Side-chain changes in a nanobody against a Microbispora NifU-like protein

The target is a NifU-like domain-containing protein from Microbispora: MTHDVAATGERIERLIAELTGEGARARAEELVREIVGLYGAGLERVMAIVTEAEVAGALRGLVEDPLVSGLLVLHDLHPLTTAERVRAALDGHPHGHGAELLSVEGGVVRLRLEGACGCPSSRKTVTESIERAIARVAPEVTRVDVESAVRDATPLLQIGRRPS

The starting binder is a nanobody of 124 residues: QVQLVESGGGMVQPGGSLRLSCAASGFIFSYYSMSWVRRAPGKGPEWVSTITLGGGKTSYADSVKGRFTISRDNAKNTLYLQMNSLKPEDTALYYCTADLFGTDPDDIEGFDYWGQGTQVTVSS

Computed backbone of the complex, before any changes:
């Protein structure tokens, strides 16, 4: 079972990059857009049917399935915002659940890690692991900035956090 | 940006009627159960009514059953509350709320999104 939206997307991009000849890459991109668009429209109708039927637990099940959730994100059918998906990824990460989410703007996530060791190599490894976790659920995020926990930080508004 | 904007409140005499509306934006309205919650002067929040995401099931607090009707129009992203036979006890600030996974009405503080509220005043 190796179906993964991100991995599939990377394989498609590699195949397109290997094309030579005038206009071949552009034609392939258009072909992919048409196919992805058709299945996206189908998924939208599936979501409408499921929600209209009001089957208990169905929406939660769809959101929690890793493959289905990835497709919902790809097609803008996911109920959670970018910030909410980032917060969820942090909550599920060994070093991320104590992190403070400072902002999510223009594809940039800013966060502060609590209780992190000051060791440069451990911090780099933790940061890269967190970046990968965020990328899995929020592909529109292009950069993750991690601020030091001990710096004199200017307070920022918390955004996108679901009230509890 | 999530927004829930209530309207339709005002002053009315006992026995009168009002229809509240709530315009929703910034989220996929049809995924959410919607509720009305009210706060009377000097009191805590009180759940009034809930409607499921497709509109197939509605529920009401005992104090409003038979007098209030909740409805929604998913094509217009709008929630409604028809209030008939209003009593002075119905005087309150009425909030539109949304919840993705259906929170227990006894734990209304857990609802995901809240509007700013619209005032309903019932007096002679």
């Amino acid at each position: 079972m190796t179906h993964d939206v991100a991995a599939t997307g990377e394989r498609i991009e590699r195949l397109i990059a290997e094309l030579t000849g005038e206009g071949a890459r552009a034609r392939a991109e258009e072909l992919v857009r048409e196919i992805v668009g058709l299945y996206g429209a189908g998924l939208e109708r599936v979501m409408a049917i499921v929600t209209e039927a009001e089957v208990a637990g169905a929406l939660r099940g769809l959101v929690e399935d890793p493959l289905v959730s990835g497709l919902l994100v790809l097609h803008d059918l996911h109920p959670l915002t970018t910030a909410e998906r980032v917060r969820a990824a942090l909550d599920g990460h060994p070093h991320g659940h104590g992190a403070e989410l400072l902002s999510v703007e223009g594809g940039v996530v800013r966060l502060r890690l609590e209780g992190a060791c000051g060791c440069p190599s451990s911090r780099k490894t933790v940061t890269e692991s967190i970046e990968r976790a965020i990328a899995r659920v929020a592909p529109e995020v292009t950069r993750v900035d991690v601020e030091s926990a001990v710096r004199d930080a200017t307070p920022l508004l918390q955004i996108g956090r679901r009230p509890s | 940006q999530v927004q829930l904007v209530e309207s339709g409140g005002g002053m009315v005499q006992p026995g009168g009627s009002l229809r509240l509306s709530c315009a929703a934006s910034g989220f996929i309205f049809s995924y959410y159960s919607m509720s009305w919650v009210r706060r009377a002067p000097g009191k805590g929040p009180e759940w009034v009514s809930t409607i499921t995401l497709g509109g197939g099931k509605t529920s009401y607090a005992d104090s409003v059953k038979g007098r209030f009707t909740i409805s929604r129009d998913n094509a217009k992203n709008t929630l409604y509350l028809q209030m008939n036979s209003l009593k002075p006890e119905d005087t309150a600030l009425y909030y539109c709320t949304a919840d993705l996974f259906g929170t227990d009405p006894d734990d209304i503080e857990g609802f995901d999104y809240w509007g700013q509220g619209t005032q309903v005043t019932v007096s002679s």

The site combines a helical surface, including target M47, T51, L59 and R60, with a loop running from D76 to T81. Target glutamates E44, E52, E54 and E84 add negative charge. At the start, the binder's CDR1 loop sets I28 against target L77 and Y31 between the helical surface and the loop. CDR2 hydrogen-bonds to target E54, while CDR3 rests L100 and F101 on target L59 and bonds Y113 to target E84.

Residues are numbered sequentially along each chain, without an antibody numbering scheme. All structures and outcomes here are computed, so the verdicts reflect predicted interface scores and not measured affinities. Each step is compared with the working design, the best so far, which is initially the starting sequence.

Step 1 changes the binder's E to A at position 109 and D to M at position 112, both in CDR3. The score is essentially unchanged. Neither acid holds a steady contact, A109 makes none either, and M112 only grazes target L80 and E84. Binder Y113 gains packing against target E84 without evident benefit, and neither change is kept.

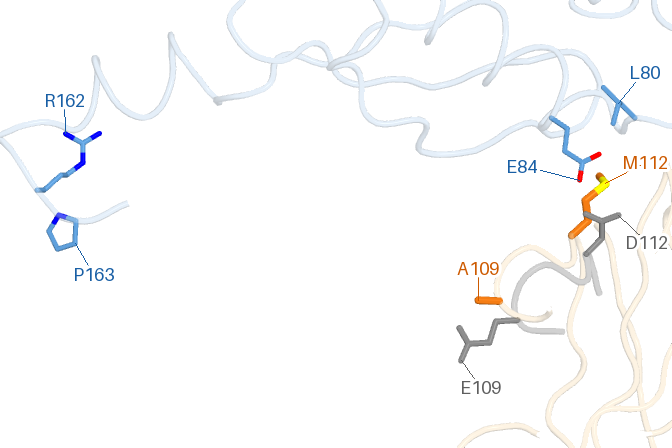
D to M at 112 and E to A at 109 are shown with target L80 and E84, with old side chains gray, new ones orange and target residues blue. Throughout, dashed lines are the polar contacts of just the one model drawn; the description keeps to bonds found in a majority of the models.

Step 2 changes G to R at position 54 in CDR2. The variant is inferior by the score and is dropped. The glycine backbone hydrogen-bonds to target E54, whereas the arginine variant cannot be placed reliably. Arginine might seem suited to an acidic neighborhood, but this turn may need glycine's small size or backbone freedom.

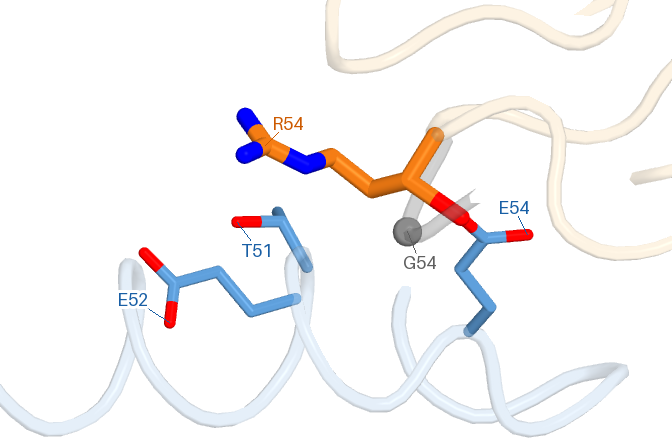
G to R at 54 is shown with target T51, E52 and E54.

Step 3 combines G to K at position 55 in CDR2 with L to A at position 100 in CDR3. By the score the pair is inferior, and the working design stands. G55 offers a backbone hydrogen bond to target E54, and L100 covers target L59 and P79. The variant has no dependable pose. A disturbed turn, lost hydrophobic contact or both could be responsible.

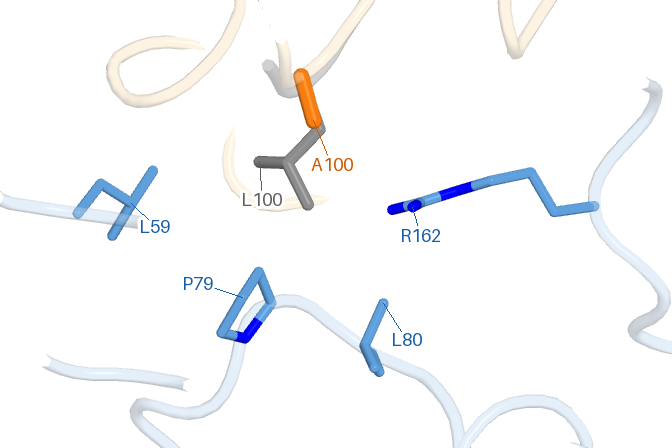
L to A at 100 is shown with target L59, P79 and L80, the variant overlaid on the earlier pose.

Step 4 changes L to P at position 53 in CDR2. The result is about level, so leucine stays. Proline lies against target T51 as leucine does, but the binder shifts. Its Y31 leaves target L59, and its G54 and G55 lose their backbone bonds to target E54. The contacts do not explain why these losses cost so little.

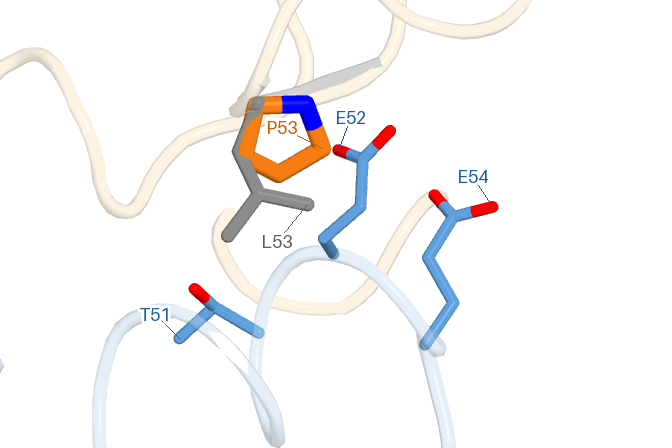
L to P at 53 is shown with target T51, E52 and E54, the old binder overlaid on the new pose.

Step 5 changes S to R at position 30 in CDR1. The score hardly moves, and serine is retained. Serine just brushes target T51. The longer arginine also reaches target E44 and A48, but only lightly, forming no salt bridge. Binder Y113 again gains packing against target E84.

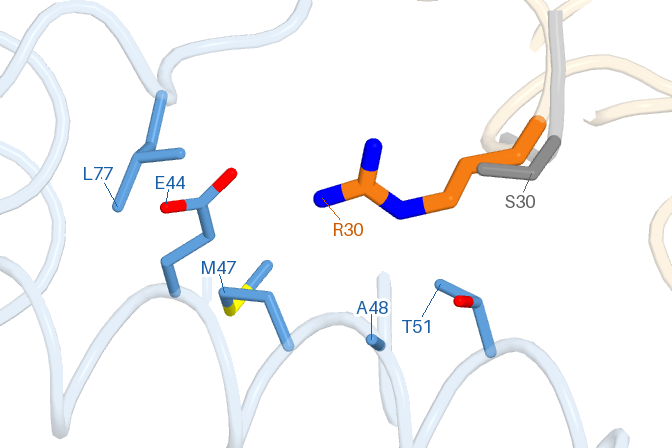
S to R at 30 is shown with target E44, A48 and T51.

Step 6 changes D to S at position 112 in CDR3. The variant roughly ties with the working design and is set aside. Neither side chain engages the target steadily, which together with step 1 suggests that this position matters little.

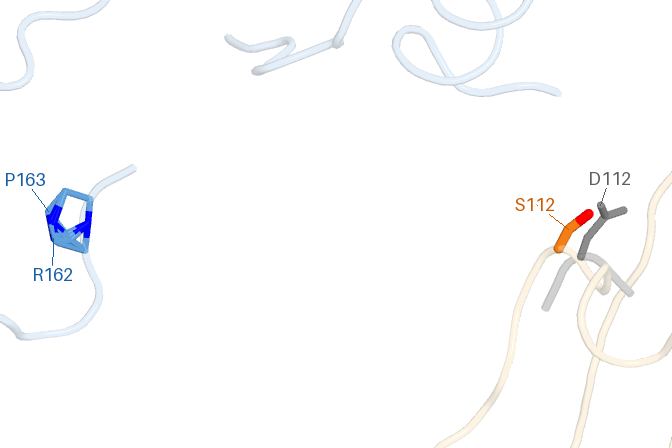
D to S at 112 is shown with target R162 and P163.

Step 7 changes G to H at position 56 in CDR2. This variant is superior by the score and becomes the working design. Histidine preserves the backbone bond to target E54 and lays its side chain against that glutamate, which binder L53 now contacts too. The gain plausibly comes from covering more surface with a polar ring while keeping the existing bond.

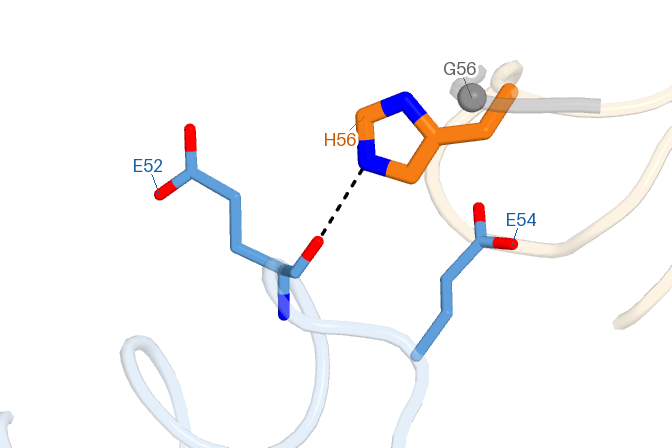
G to H at 56 is shown with target E52 and E54.

Step 8 changes Y to R at position 31 in CDR1. The result is far inferior by the score, so tyrosine stays. Y31 nestles among target M47, T51, L59, L77 and P79 and hydrogen-bonds to the L77 backbone. With arginine, no trustworthy pose emerges. A flexible, charged side chain is probably a poor substitute for a ring in this largely nonpolar patch.

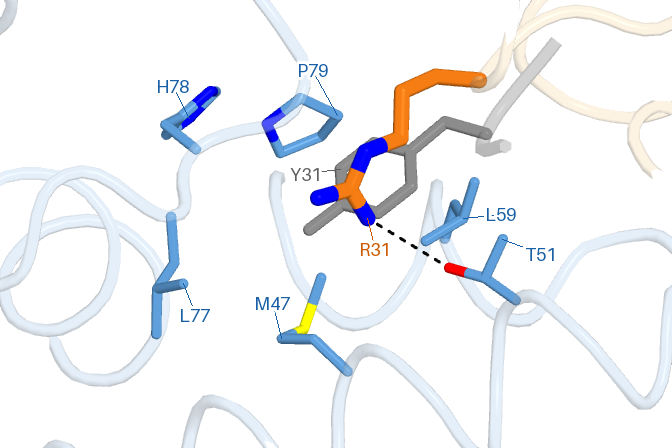
Y to R at 31 is shown with target M47, T51, L59, L77 and P79.

Step 9 changes L to P at position 53, now with H56 present. It is inferior by the score and is not kept. Leucine here rests on target T51 and E54, while proline only skims E54. In this setting the shorter side chain seems to give up packing with nothing in return.

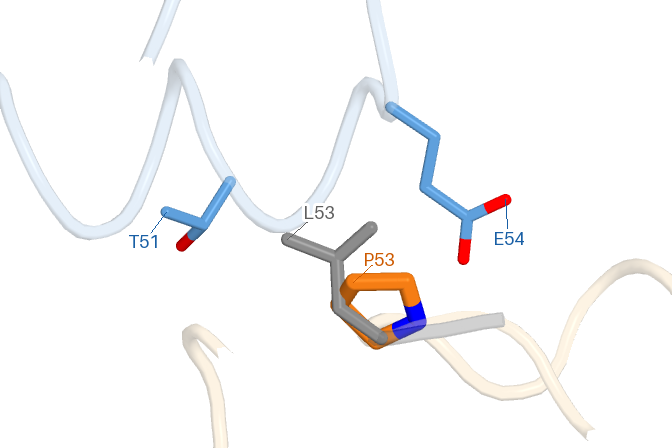
L to P at 53 is shown with target T51 and E54.

Step 10 pairs Y to F at position 31 with L to H at position 53. The score marks the pair as inferior, and both are discarded. Phenylalanine keeps contact with target M47, T51 and P79 but loses L59 and L77, and it has no hydroxyl for the backbone bond. H53 makes only glancing contacts, and binder Y113 loses its bond to target E84. New contacts from binder S30 and N74 to target E52, and from binder T52 to target E54, apparently do not compensate. Neither change can be blamed alone.

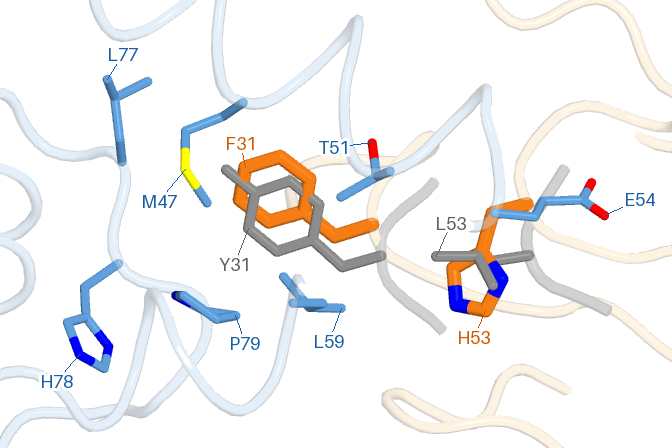
Y to F at 31 and L to H at 53 are shown with target M47, T51, E54, L77 and P79.

Step 11 changes Y to L at position 31. By the score, leucine is far inferior, and the working design is unaltered. Where tyrosine spans the target's helical surface and loop, the leucine variant yields no reliable placement. Hydrophobicity alone thus appears insufficient, and the ring's shape and hydroxyl probably matter.

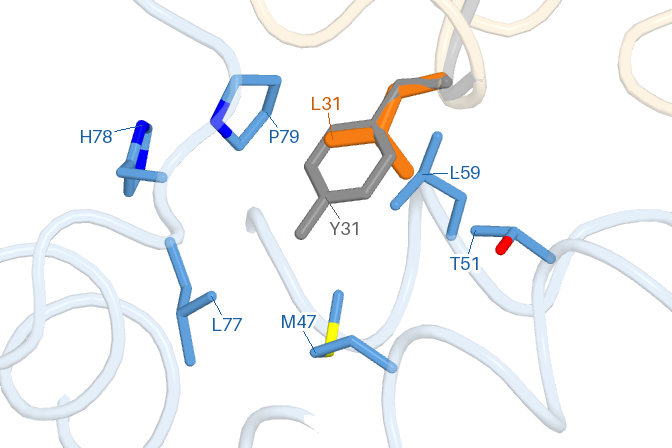
Y to L at 31 is shown with target M47, T51, L59, L77 and P79, the variant overlaid on the earlier pose.

Step 12 changes I to N at position 28 and S to R at position 30, both in CDR1. The pair is superior by the score and joins H56 in the working design. Isoleucine leans on target L77, whereas asparagine hydrogen-bonds to the backbone of target H78 and P79 and packs against P79. R30 has no steady partner. The pose shifts, bringing binder L100 onto target L80 and moving the hydrogen bond of binder Y32 from target P79 to E84. Binder Y31 loses target M47 and its bond to L77. An amide suits exposed loop backbone, but this step does not separate the two changes.

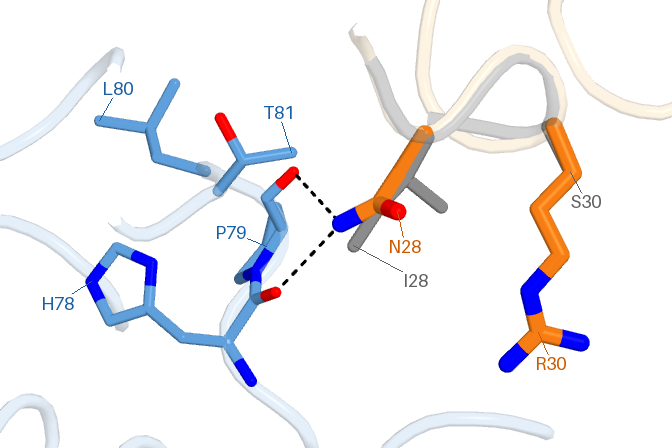
I to N at 28 and S to R at 30 are shown with target H78, P79, L80 and T81, the old binder overlaid on the new pose.

Step 13 combines G to A at position 55 in CDR2 with Y to F at position 113 in CDR3. The variant is inferior by a wide margin and is dropped. Glycine and alanine both merely graze target E54. F113 lies against target E84 but cannot donate tyrosine's hydrogen bond. That loss is a plausible cause, although alanine could also strain the CDR2 turn.

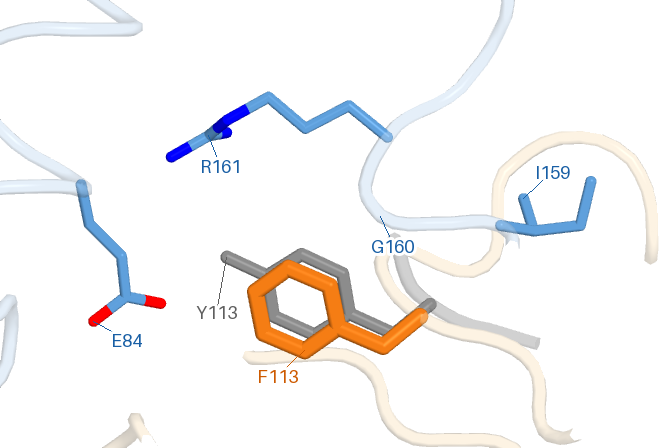
Y to F at 113 is shown with target E84, I159, G160 and R161.

Step 14 changes L to P at position 53, now alongside N28, R30 and H56. Here proline is superior by the score and is carried forward. Leucine in this design packs only against target T51, while proline meets both T51 and E54. As the binder shifts, its R30 forms a salt bridge with target E44, and its Y31 regains target M47 and the L77 backbone bond. These gains seem to outweigh the bonds that binder T52 and G54 lose to target E54, and the packing that H56 loses there. Read with steps 4 and 9, this suggests that proline's value depends on the pose the other residues allow.

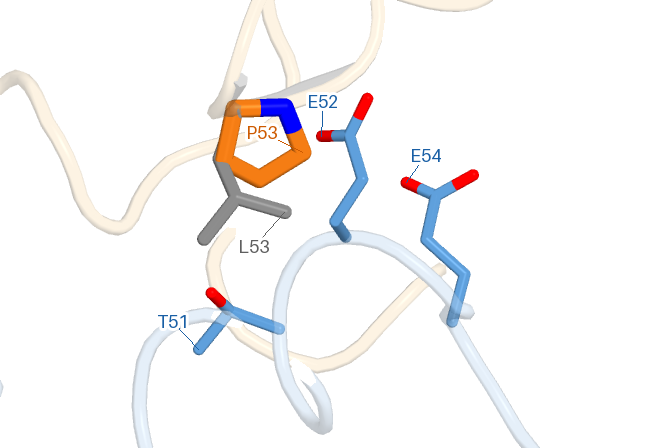
L to P at 53 is shown with target T51, E52 and E54, the old binder overlaid on the new pose.

Step 15 changes N to I at position 28. The reversal is far inferior by the score, so asparagine remains. Isoleucine returns to target L77 and cannot supply the side-chain bonds to the H78 and P79 backbone. The pose moves, restoring some earlier hydrogen bonds but breaking the links from binder R30, Y32 and T52 to target E44, E84 and E52, respectively. This single change isolates the importance of N28, which probably helps hold the whole pose.

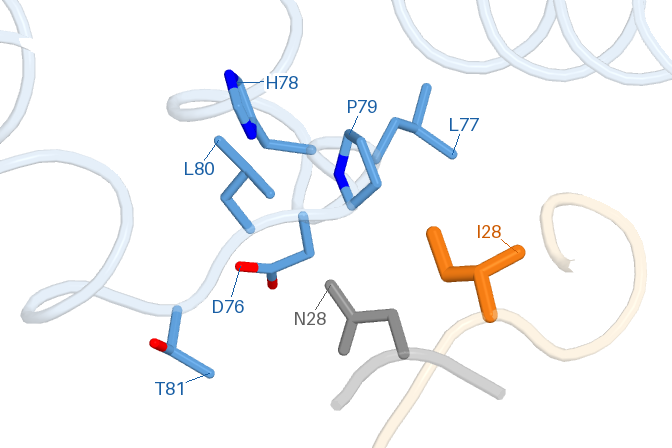
N to I at 28 is shown with target L77, H78 and P79.

The best design overall is that of step 14, carrying N28, R30, P53 and H56. It is far superior to the start by the score, and its interface is predicted with moderate confidence. Its sequence is: QVQLVESGGGMVQPGGSLRLSCAASGFNFRYYSMSWVRRAPGKGPEWVSTITPGGHKTSYADSVKGRFTISRDNAKNTLYLQMNSLKPEDTALYYCTADLFGTDPDDIEGFDYWGQGTQVTVSS

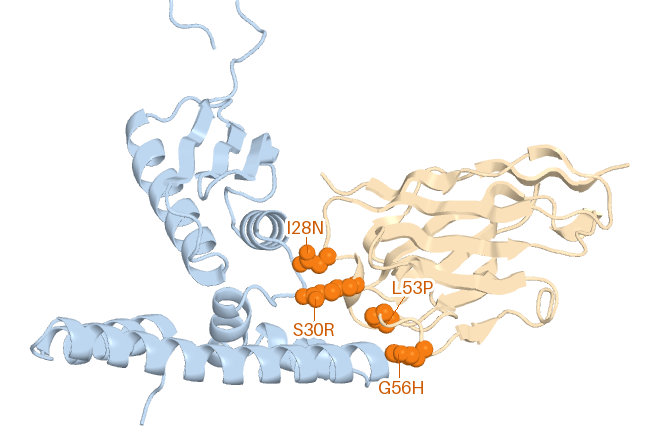
The final complex is shown with the target pale blue, the binder pale orange and side chains that differ from the start as orange spheres.

Against this target, the predictions favor a binder with asparagine at 28 to bond the loop backbone and tyrosine at 31 to fill the patch around target M47, T51 and P79. Hydrophobic L100 and F101 cover the surface around target L59. The target's glutamates take charged or hydrogen-bonding partners: binder R30 for E44, Y32 and Y113 for E84, S33 for E54, and T52, H56 and the G54 backbone for E52. Proline at 53 is favored only in the design that already has N28, R30 and H56, while the changes at 109 and 112 offer nothing. The predictions disfavor replacing Y31, returning to isoleucine at 28 or placing arginine at 54. Less certainly, because those changes come in pairs, they also favor leaving G55, L100 and Y113 intact.